Engineer: A glutamine on a helix of the target, the pilus assembly protein PilZ from Desulfuromonadales, meets every binding loop of this nanobody. The target sequence is MSTETLARTAARRRYLPSPLLVLRSASPAHGRVFFGYARNISRSGLYISTVNPRQPGSRFHLEVPIPPLGRCVSCVCEVVWKRDFSPACPYDPGMGMKFIDLDEDIARIIDGWVIQQEMVSAES

The starting nanobody is QVQLVESGGGLVQAEGSLRLSCLVSGDYFSLYLAGWYRQAPGKQREFVARINYEGRTKYADSVRGRFTISKDNSKKTLYLQMGSLQPEDTAVYYCRLLFPDDYWGQGTQVTVSS

Backbone model:
């Protein structure tokens, strides 16, 4: 796979018109708890919108809904960067996360899904 | 692995109709962008029609209004209903599944006589 093709695959992050409600797996006593909204997604990661972004390097067991699959995908995700809330900042606070243990078949499905979403948006 | 088997091609007179089918083996058929392409002798393969995972369709200008793409997710089958056929529609027709992967069928010959 060429460097350009690999870079395009890794950079295929698409804005989601409907954000995905992401849950974190907590202890058995708490089950799943709200984590944030995914605003974009790619085969390698996602951007979570939240007023409480976590520190880079932190890892969480997340439940990410994948609408065309009709189910959530459980994955360990790591915070790569964050953007803190600021009244002067024009951007929403949140964090970029990468998937650590995402099944390759699911990664390919996510990539196909977001590409098709972009084609629908461009055609309307 | 995914395999695609086309059927329904043949010889038909101008203004006639044919229905092509593409039976898909493998998982996740419903999630693919599914389409039909064709290649006439001496020409490059060209887009004919596609249908995405939500059912949204797109057609080449040359076939819009005459051809209809559809699919049946429960039967894992892609269809192309071809009406008002003209000699210029003579080609080998291929089904294709795209995103996340890229699969082609082996093609089925459609010949339109005057």
């Amino acid at each position: 796979m060429s460097t350009e093709t690999l870079a395009r695959t890794a950079a295929r992050r698409r804005y989601l018109p409907s954000p995905l409600l992401v849950l974190r797996s907590a202890s058995p006593a708490h089950g799943r708890v709200f984590f944030g909204y995914a605003r974009n997604i790619s085969r390698s990661g996602l951007y979570i919108s939240t007023v409480n972004p976590r520190q880079p390097g932190s890892r969480f067991h997340l439940e990410v809904p994948i609408p065309p699959l009709g189910r959530c995908v459980s994955c360990v995700c790591e915070v790569v960067w964050k953007r803190d809330f600021s009244p002067a900042c024009p951007y929403d606070p949140g964090m970029g996360m990468k998937f650590i243990d995402l099944d390759e078949d699911i990664a390919r499905i996510i990539d196909g899904w977001v590409i098709q979403q972009e084609m629908v948006s461009a055609e309307s | 692995q995914v395999q695609l088997v086309e059927s329904g091609g043949g010889l038909v007179q101008a203004e006639g109709s044919l229905r092509l089918s593409c039976l898909v083996s493998g998982d996740y058929f419903s999630l693919y962008l599914a389409g039909w392409y064709r290649q006439a002798p001496g020409k490059q393969r060209e887009f004919v029609a596609r249908i995405n995972y939500e059912g949204r369709t797109k057609y080449a200008d040359s076939v819009r209004g005459r051809f209809t793409i559809s699919k049946d997710n429960s039967k894992k089958t892609l269809y192309l209903q071809m009406g008002s056929l003209q000699p210029e529609d003579t080609a080998v027709y291929y089904c294709r599944l795209l995103f996340p992967d890229d699969y082609w069928g082996q093609g089925t010959q459609v010949t339109v006589s005057s």

What surrounds that glutamine?

Analyst: It is Q116, and it hydrogen-bonds to the binder's backbone at L31, Y53 and F99. Toward one side lie the target's nonpolar P68, L69 and I109 and its charged R108; toward the other, M119, V120 and E123. Numbering is sequential along each chain, with no antibody scheme. All structures and binding effects here are inferred by computation, not observed.

Engineer: The first step is P100K. The binder's P100, in CDR3, rests against the target's R108. Which way does binding move?

Analyst: Downward, by prediction, so the start remains the current lead. The variant has no reliable pose, leaving no contacts to interpret. Lysine may be unwelcome beside a positive arginine, or the loop may need proline's rigidity.

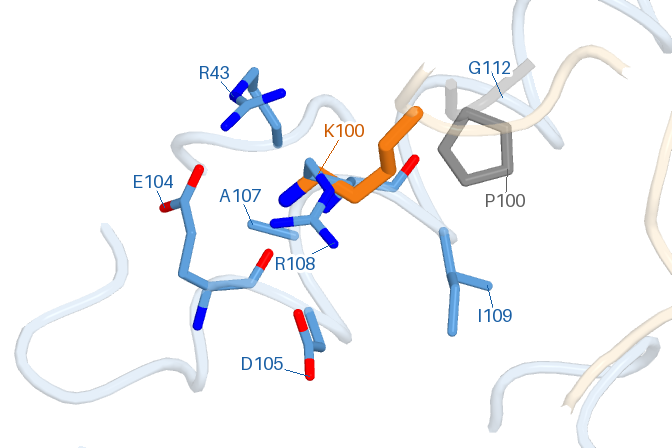
P100K laid onto the earlier pose near target R108 and I109, with the old side chain gray, the new one orange and target residues blue. The close-ups each come from a single predicted structure, whose polar contacts are dashed; the text follows the consensus of the predictions, so the two can differ.

Engineer: N52 in CDR2 only grazes the target's Q116 and V120. Is N52I harmful or helpful?

Analyst: Helpful, the prediction says, and it joins the current lead. Isoleucine packs against V120, probably because a branched hydrocarbon suits that nonpolar neighbor better than an amide does.

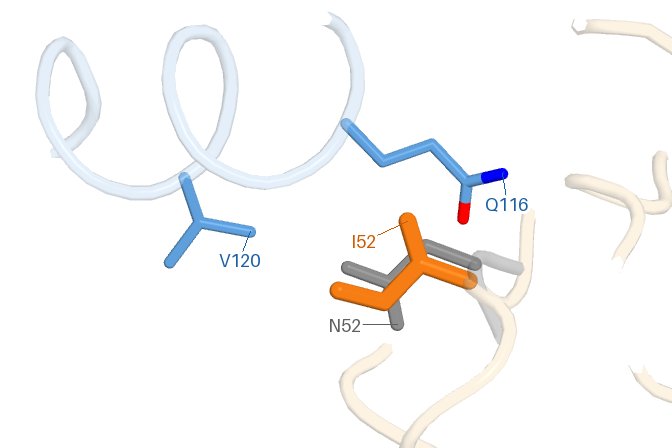
N52I beside target Q116 and V120.

Engineer: L98 in CDR3 just brushes the target's Q116. Is L98A bad news?

Analyst: Neither good nor bad for predicted binding, so leucine stays. Alanine also brushes Q116, and the binder's E54 gains a hydrogen bond to the target's Q117. The leucine seems to contribute little directly.

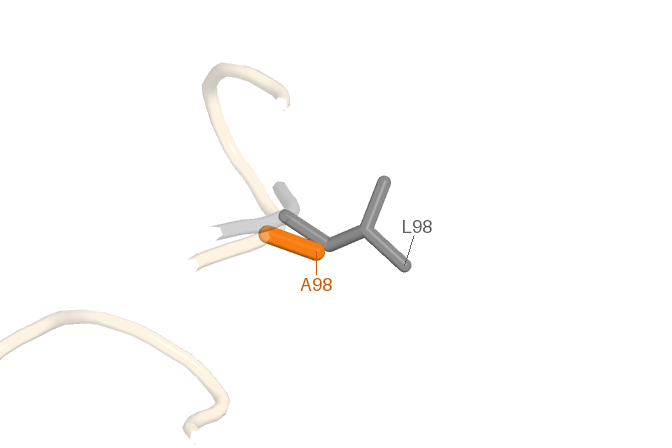
L98A, with no target residue close enough to draw.

Engineer: L31 in CDR1 lies against the target's P68 and I109, its backbone bonded to Q116. Where does L31V take binding?

Analyst: Sharply upward in the model, and the current lead takes the swap. Valine keeps those contacts and adds L69, while the binder's S30 gains a hydrogen bond to the backbone of P68. A shorter side chain plausibly lets the loop settle closer.

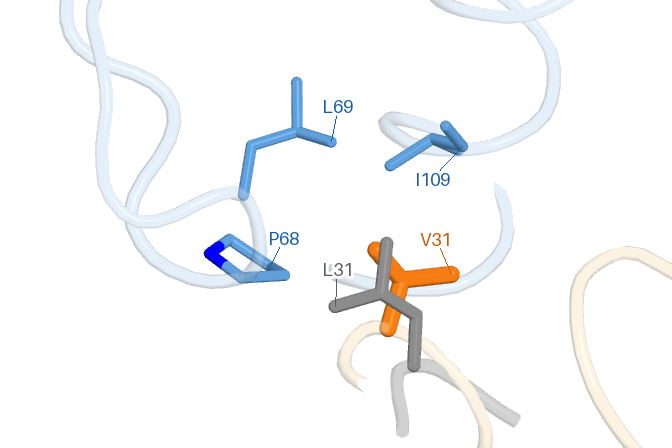
L31V with target P68, L69 and I109.

Engineer: P100 now touches the target's I109 as well as R108. Does P100Y hurt or help?

Analyst: It is predicted to hurt badly, and proline stays. No trustworthy pose emerges. Tyrosine is uncharged, so repulsion from R108 cannot be the common explanation at this position; losing proline's shape could be.

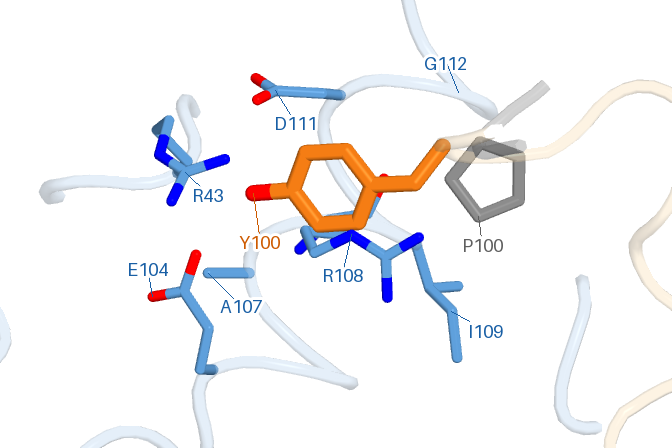
P100Y laid onto the earlier pose near target R108, I109 and D111.

Engineer: Y53 in CDR2 contacts the target's P68, W113, Q116 and Q117, with hydrogen bonds to W113, Q117 and, through its backbone, Q116. Is Y53W bad news?

Analyst: No, it is good news for computed binding and enters the current lead. Tryptophan gives up the bond to W113 and the packing on Q117, but keeps the other bonds and reaches P67. Spreading a larger ring over the target's prolines apparently outweighs those losses.

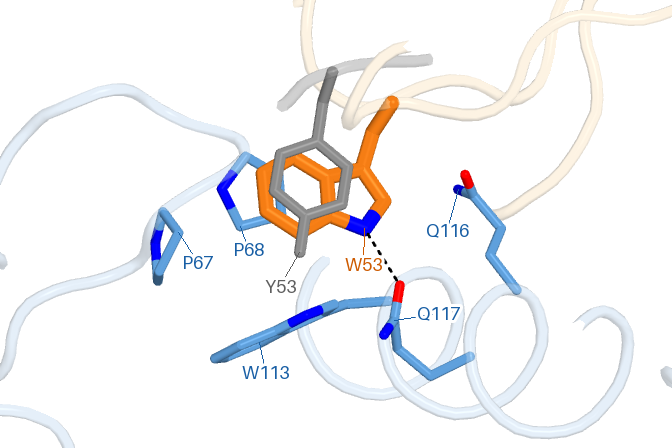
Y53W among target P67, P68, W113, Q116 and Q117.

Engineer: S30 in CDR1 hydrogen-bonds to the backbone of the target's P68. Which direction does S30T send binding?

Analyst: Probably nowhere; the prediction stays flat and serine remains. Threonine also has a hydroxyl and makes the same bond, while its extra methyl finds no new partner.

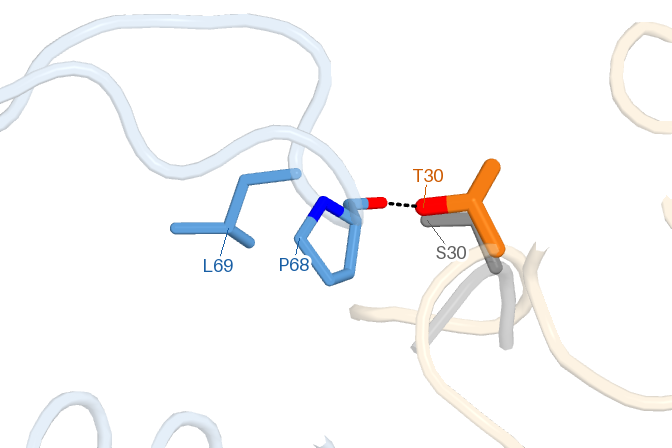
S30T next to target P68 and L69.

Engineer: V31 sits against the target's P68, L69 and I109, with its backbone bond to Q116. With W53 in place, is V31L harmful or helpful?

Analyst: Very harmful, as modelled, so valine stays. Leucine loses L69, and the damage spreads: the binder's Y28 also leaves L69, S30 loses its bond to P68, and P100 leaves I109. This mirrors the earlier swap and suggests that the fit here governs how neighboring residues sit.

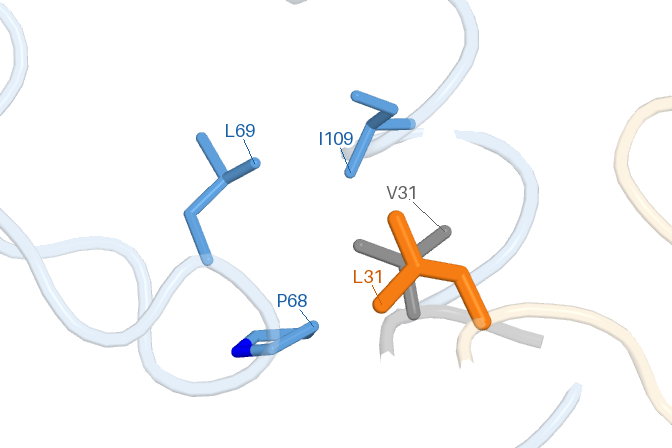
V31L with target P68, L69 and I109.

Engineer: D101 in CDR3 forms a salt bridge with the target's R108. Is D101Y bad news?

Analyst: Neither good nor bad, by prediction, and aspartate is kept. Tyrosine lies against R108 and hydrogen-bonds to the target's D105. The binder's Y28 also reaches D105 and P100's backbone bonds to R108, but F99 loses its packing and backbone bond with Q116. The gains and losses may cancel.

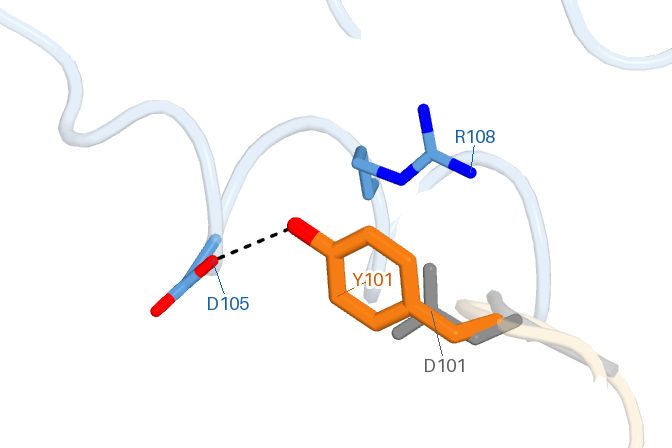
D101Y near target D105 and R108.

Engineer: E54 in CDR2 makes only glancing contact with the target's Q117. Where does E54L move binding?

Analyst: Downward, the model suggests, so glutamate stays. Leucine finds no stable contact, and the binder's W53 loses its hydrogen bond to Q117. A polar side chain may suit this edge better, though so faint a contact leaves the cause uncertain.

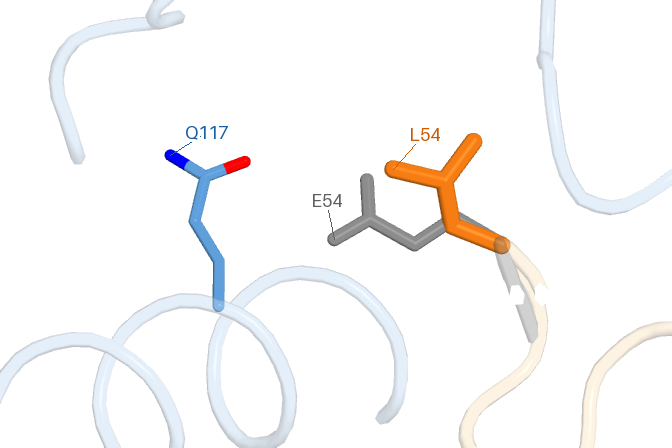
E54L beside target Q117.

Engineer: D101 still has its salt bridge to the target's R108. Is D101S harmful or helpful?

Analyst: Neither, in predicted terms, and the current lead is unchanged. Serine makes no lasting contact with the target. With tyrosine also tolerated, the salt bridge looks dispensable, perhaps because water competes for charges at the rim.

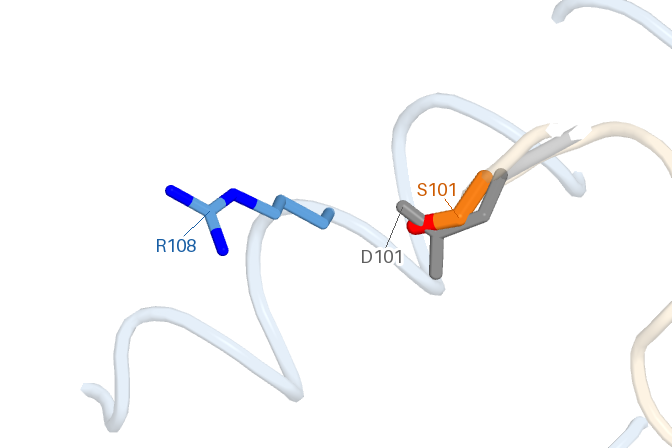
D101S near target R108.

Engineer: This step tries P100Y on the lead that now carries W53, where proline touches the target's R108 and I109. Is it bad news here?

Analyst: Yes, very bad for expected binding, and proline stays. This time there is a pose: tyrosine lies against the target's D111, the binder's F99 reaches R108 and I109, and its L98 meets M119. Meanwhile W53 loses its packing on Q116 and its bond to Q117, and the binder's K58 loses a salt bridge with E123. A change in CDR3 seems to unsettle CDR2 as well.

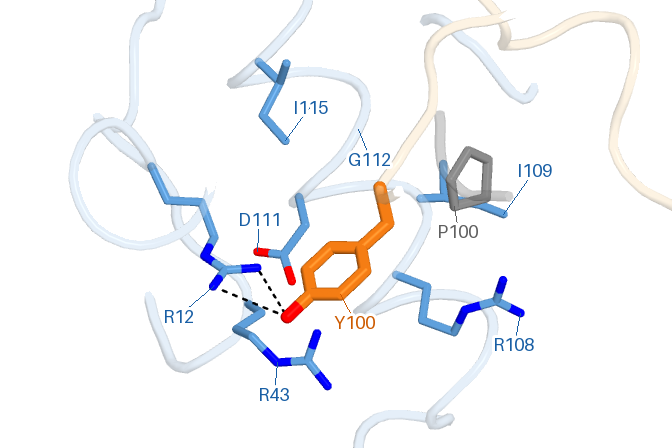
P100Y with target R108, I109, D111 and G112.

Engineer: F99 in CDR3 covers the target's T3, G112, I115 and Q116, and its backbone bonds to Q116. Which way does F99V push binding?

Analyst: Down, in the prediction, so phenylalanine remains. Valine holds only G112 and I115. The binder also loses W53's bond to Q117 and P100's contact with I109. Glycine leaves an open patch on the target's helix, which a broad ring probably covers better than valine can.

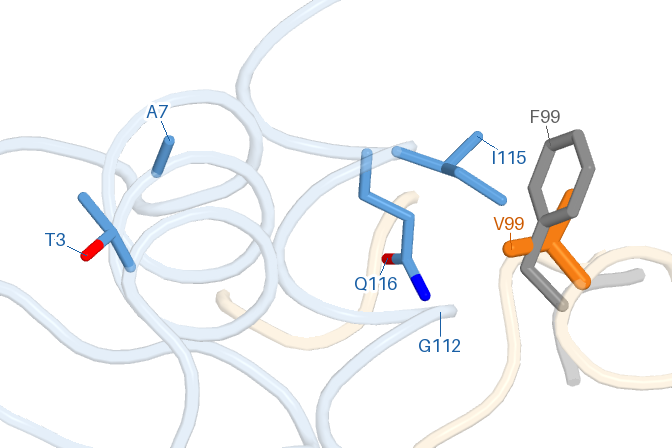
F99V among target T3, G112, I115 and Q116.

Engineer: L33 in CDR1 leans on the target's Q116 and M119. Does L33N harm or help?

Analyst: It harms modelled binding, and leucine is retained. Asparagine keeps Q116 but loses M119, and W53's new packing on Q117 does not compensate. A polar amide is likely a poor partner for methionine.

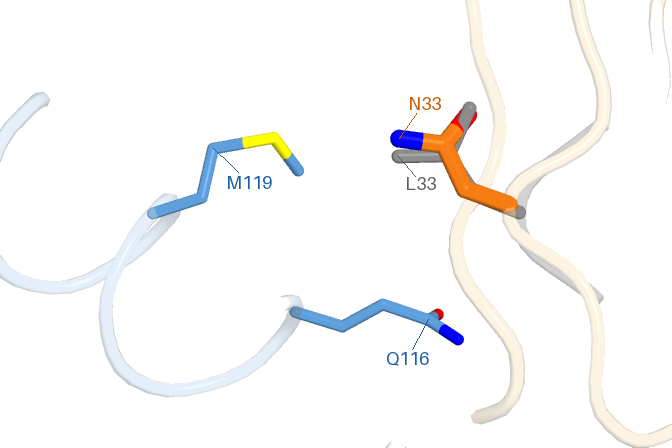
L33N with target Q116 and M119.

Engineer: Is P100G bad news, given proline's contacts with the target's R108 and I109?

Analyst: Yes, the predicted loss is large, so proline stays. Glycine merely skims G112. The binder's F99 shifts from G112 to R108 and I109, Y28 reaches D105, and the bonds from S30 to P68 and W53 to Q117 disappear. Since charged, bulky and tiny replacements all fare worse, proline's ring probably both fits the surface and holds CDR3 in shape.

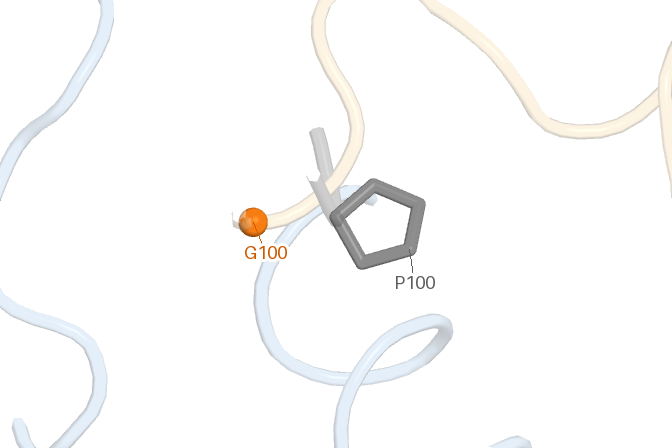
P100G, with the old binder laid onto the new pose and no target residue close enough to draw.

Engineer: With L33 against the target's Q116 and M119, where does L33M take binding?

Analyst: Nowhere much, as computed, and leucine stays. Methionine keeps both contacts. Set beside asparagine, this suggests that a nonpolar side chain able to reach M119 matters more than its exact shape.

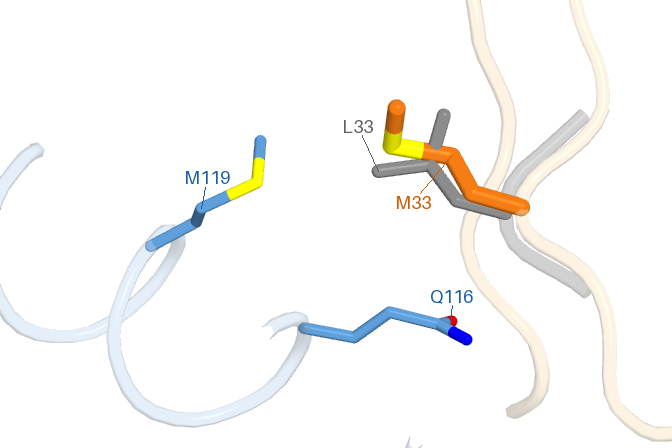
L33M with target Q116 and M119.

Engineer: Which design is best overall?

Analyst: The one carrying L31V+N52I+Y53W, with a confidently modelled interface and far better predicted binding than the start. Its sequence is QVQLVESGGGLVQAEGSLRLSCLVSGDYFSVYLAGWYRQAPGKQREFVARIIWEGRTKYADSVRGRFTISKDNSKKTLYLQMGSLQPEDTAVYYCRLLFPDDYWGQGTQVTVSS

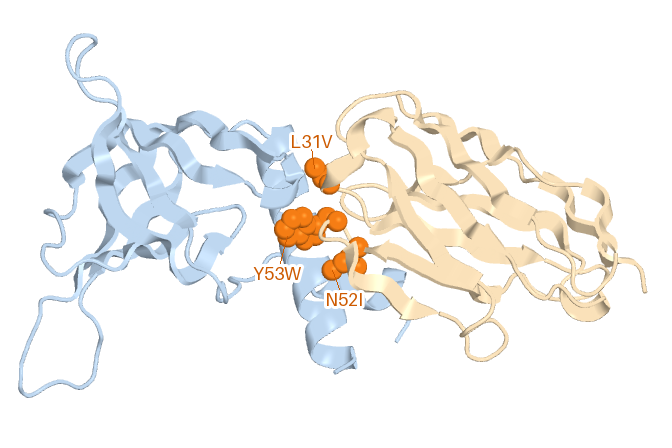
The final complex, target pale blue and binder pale orange, with side chains that differ from the start as orange spheres.

Engineer: So what does this target want from a binder?

Analyst: The predictions favor nonpolar packing around the target's Q116, which bonds to the binder's backbone at 31, 53 and 99. On the binder, they favor compact valine at 31 against P68, L69 and I109, with serine or threonine at 30 bonding to P68's backbone. Position 53 prefers tryptophan over P67, P68 and W113, and 52 isoleucine against V120. Position 33 takes leucine or methionine for M119, 99 a broad aromatic ring over G112 and I115, and 100 proline.

Y28, R50, R56 and K58 also touch the target but go untested, while 98 and 101 tolerate the swaps tried. The predictions argue against leucine at 31 or 54, asparagine at 33, shrinking 99 to valine, and replacing the proline at 100.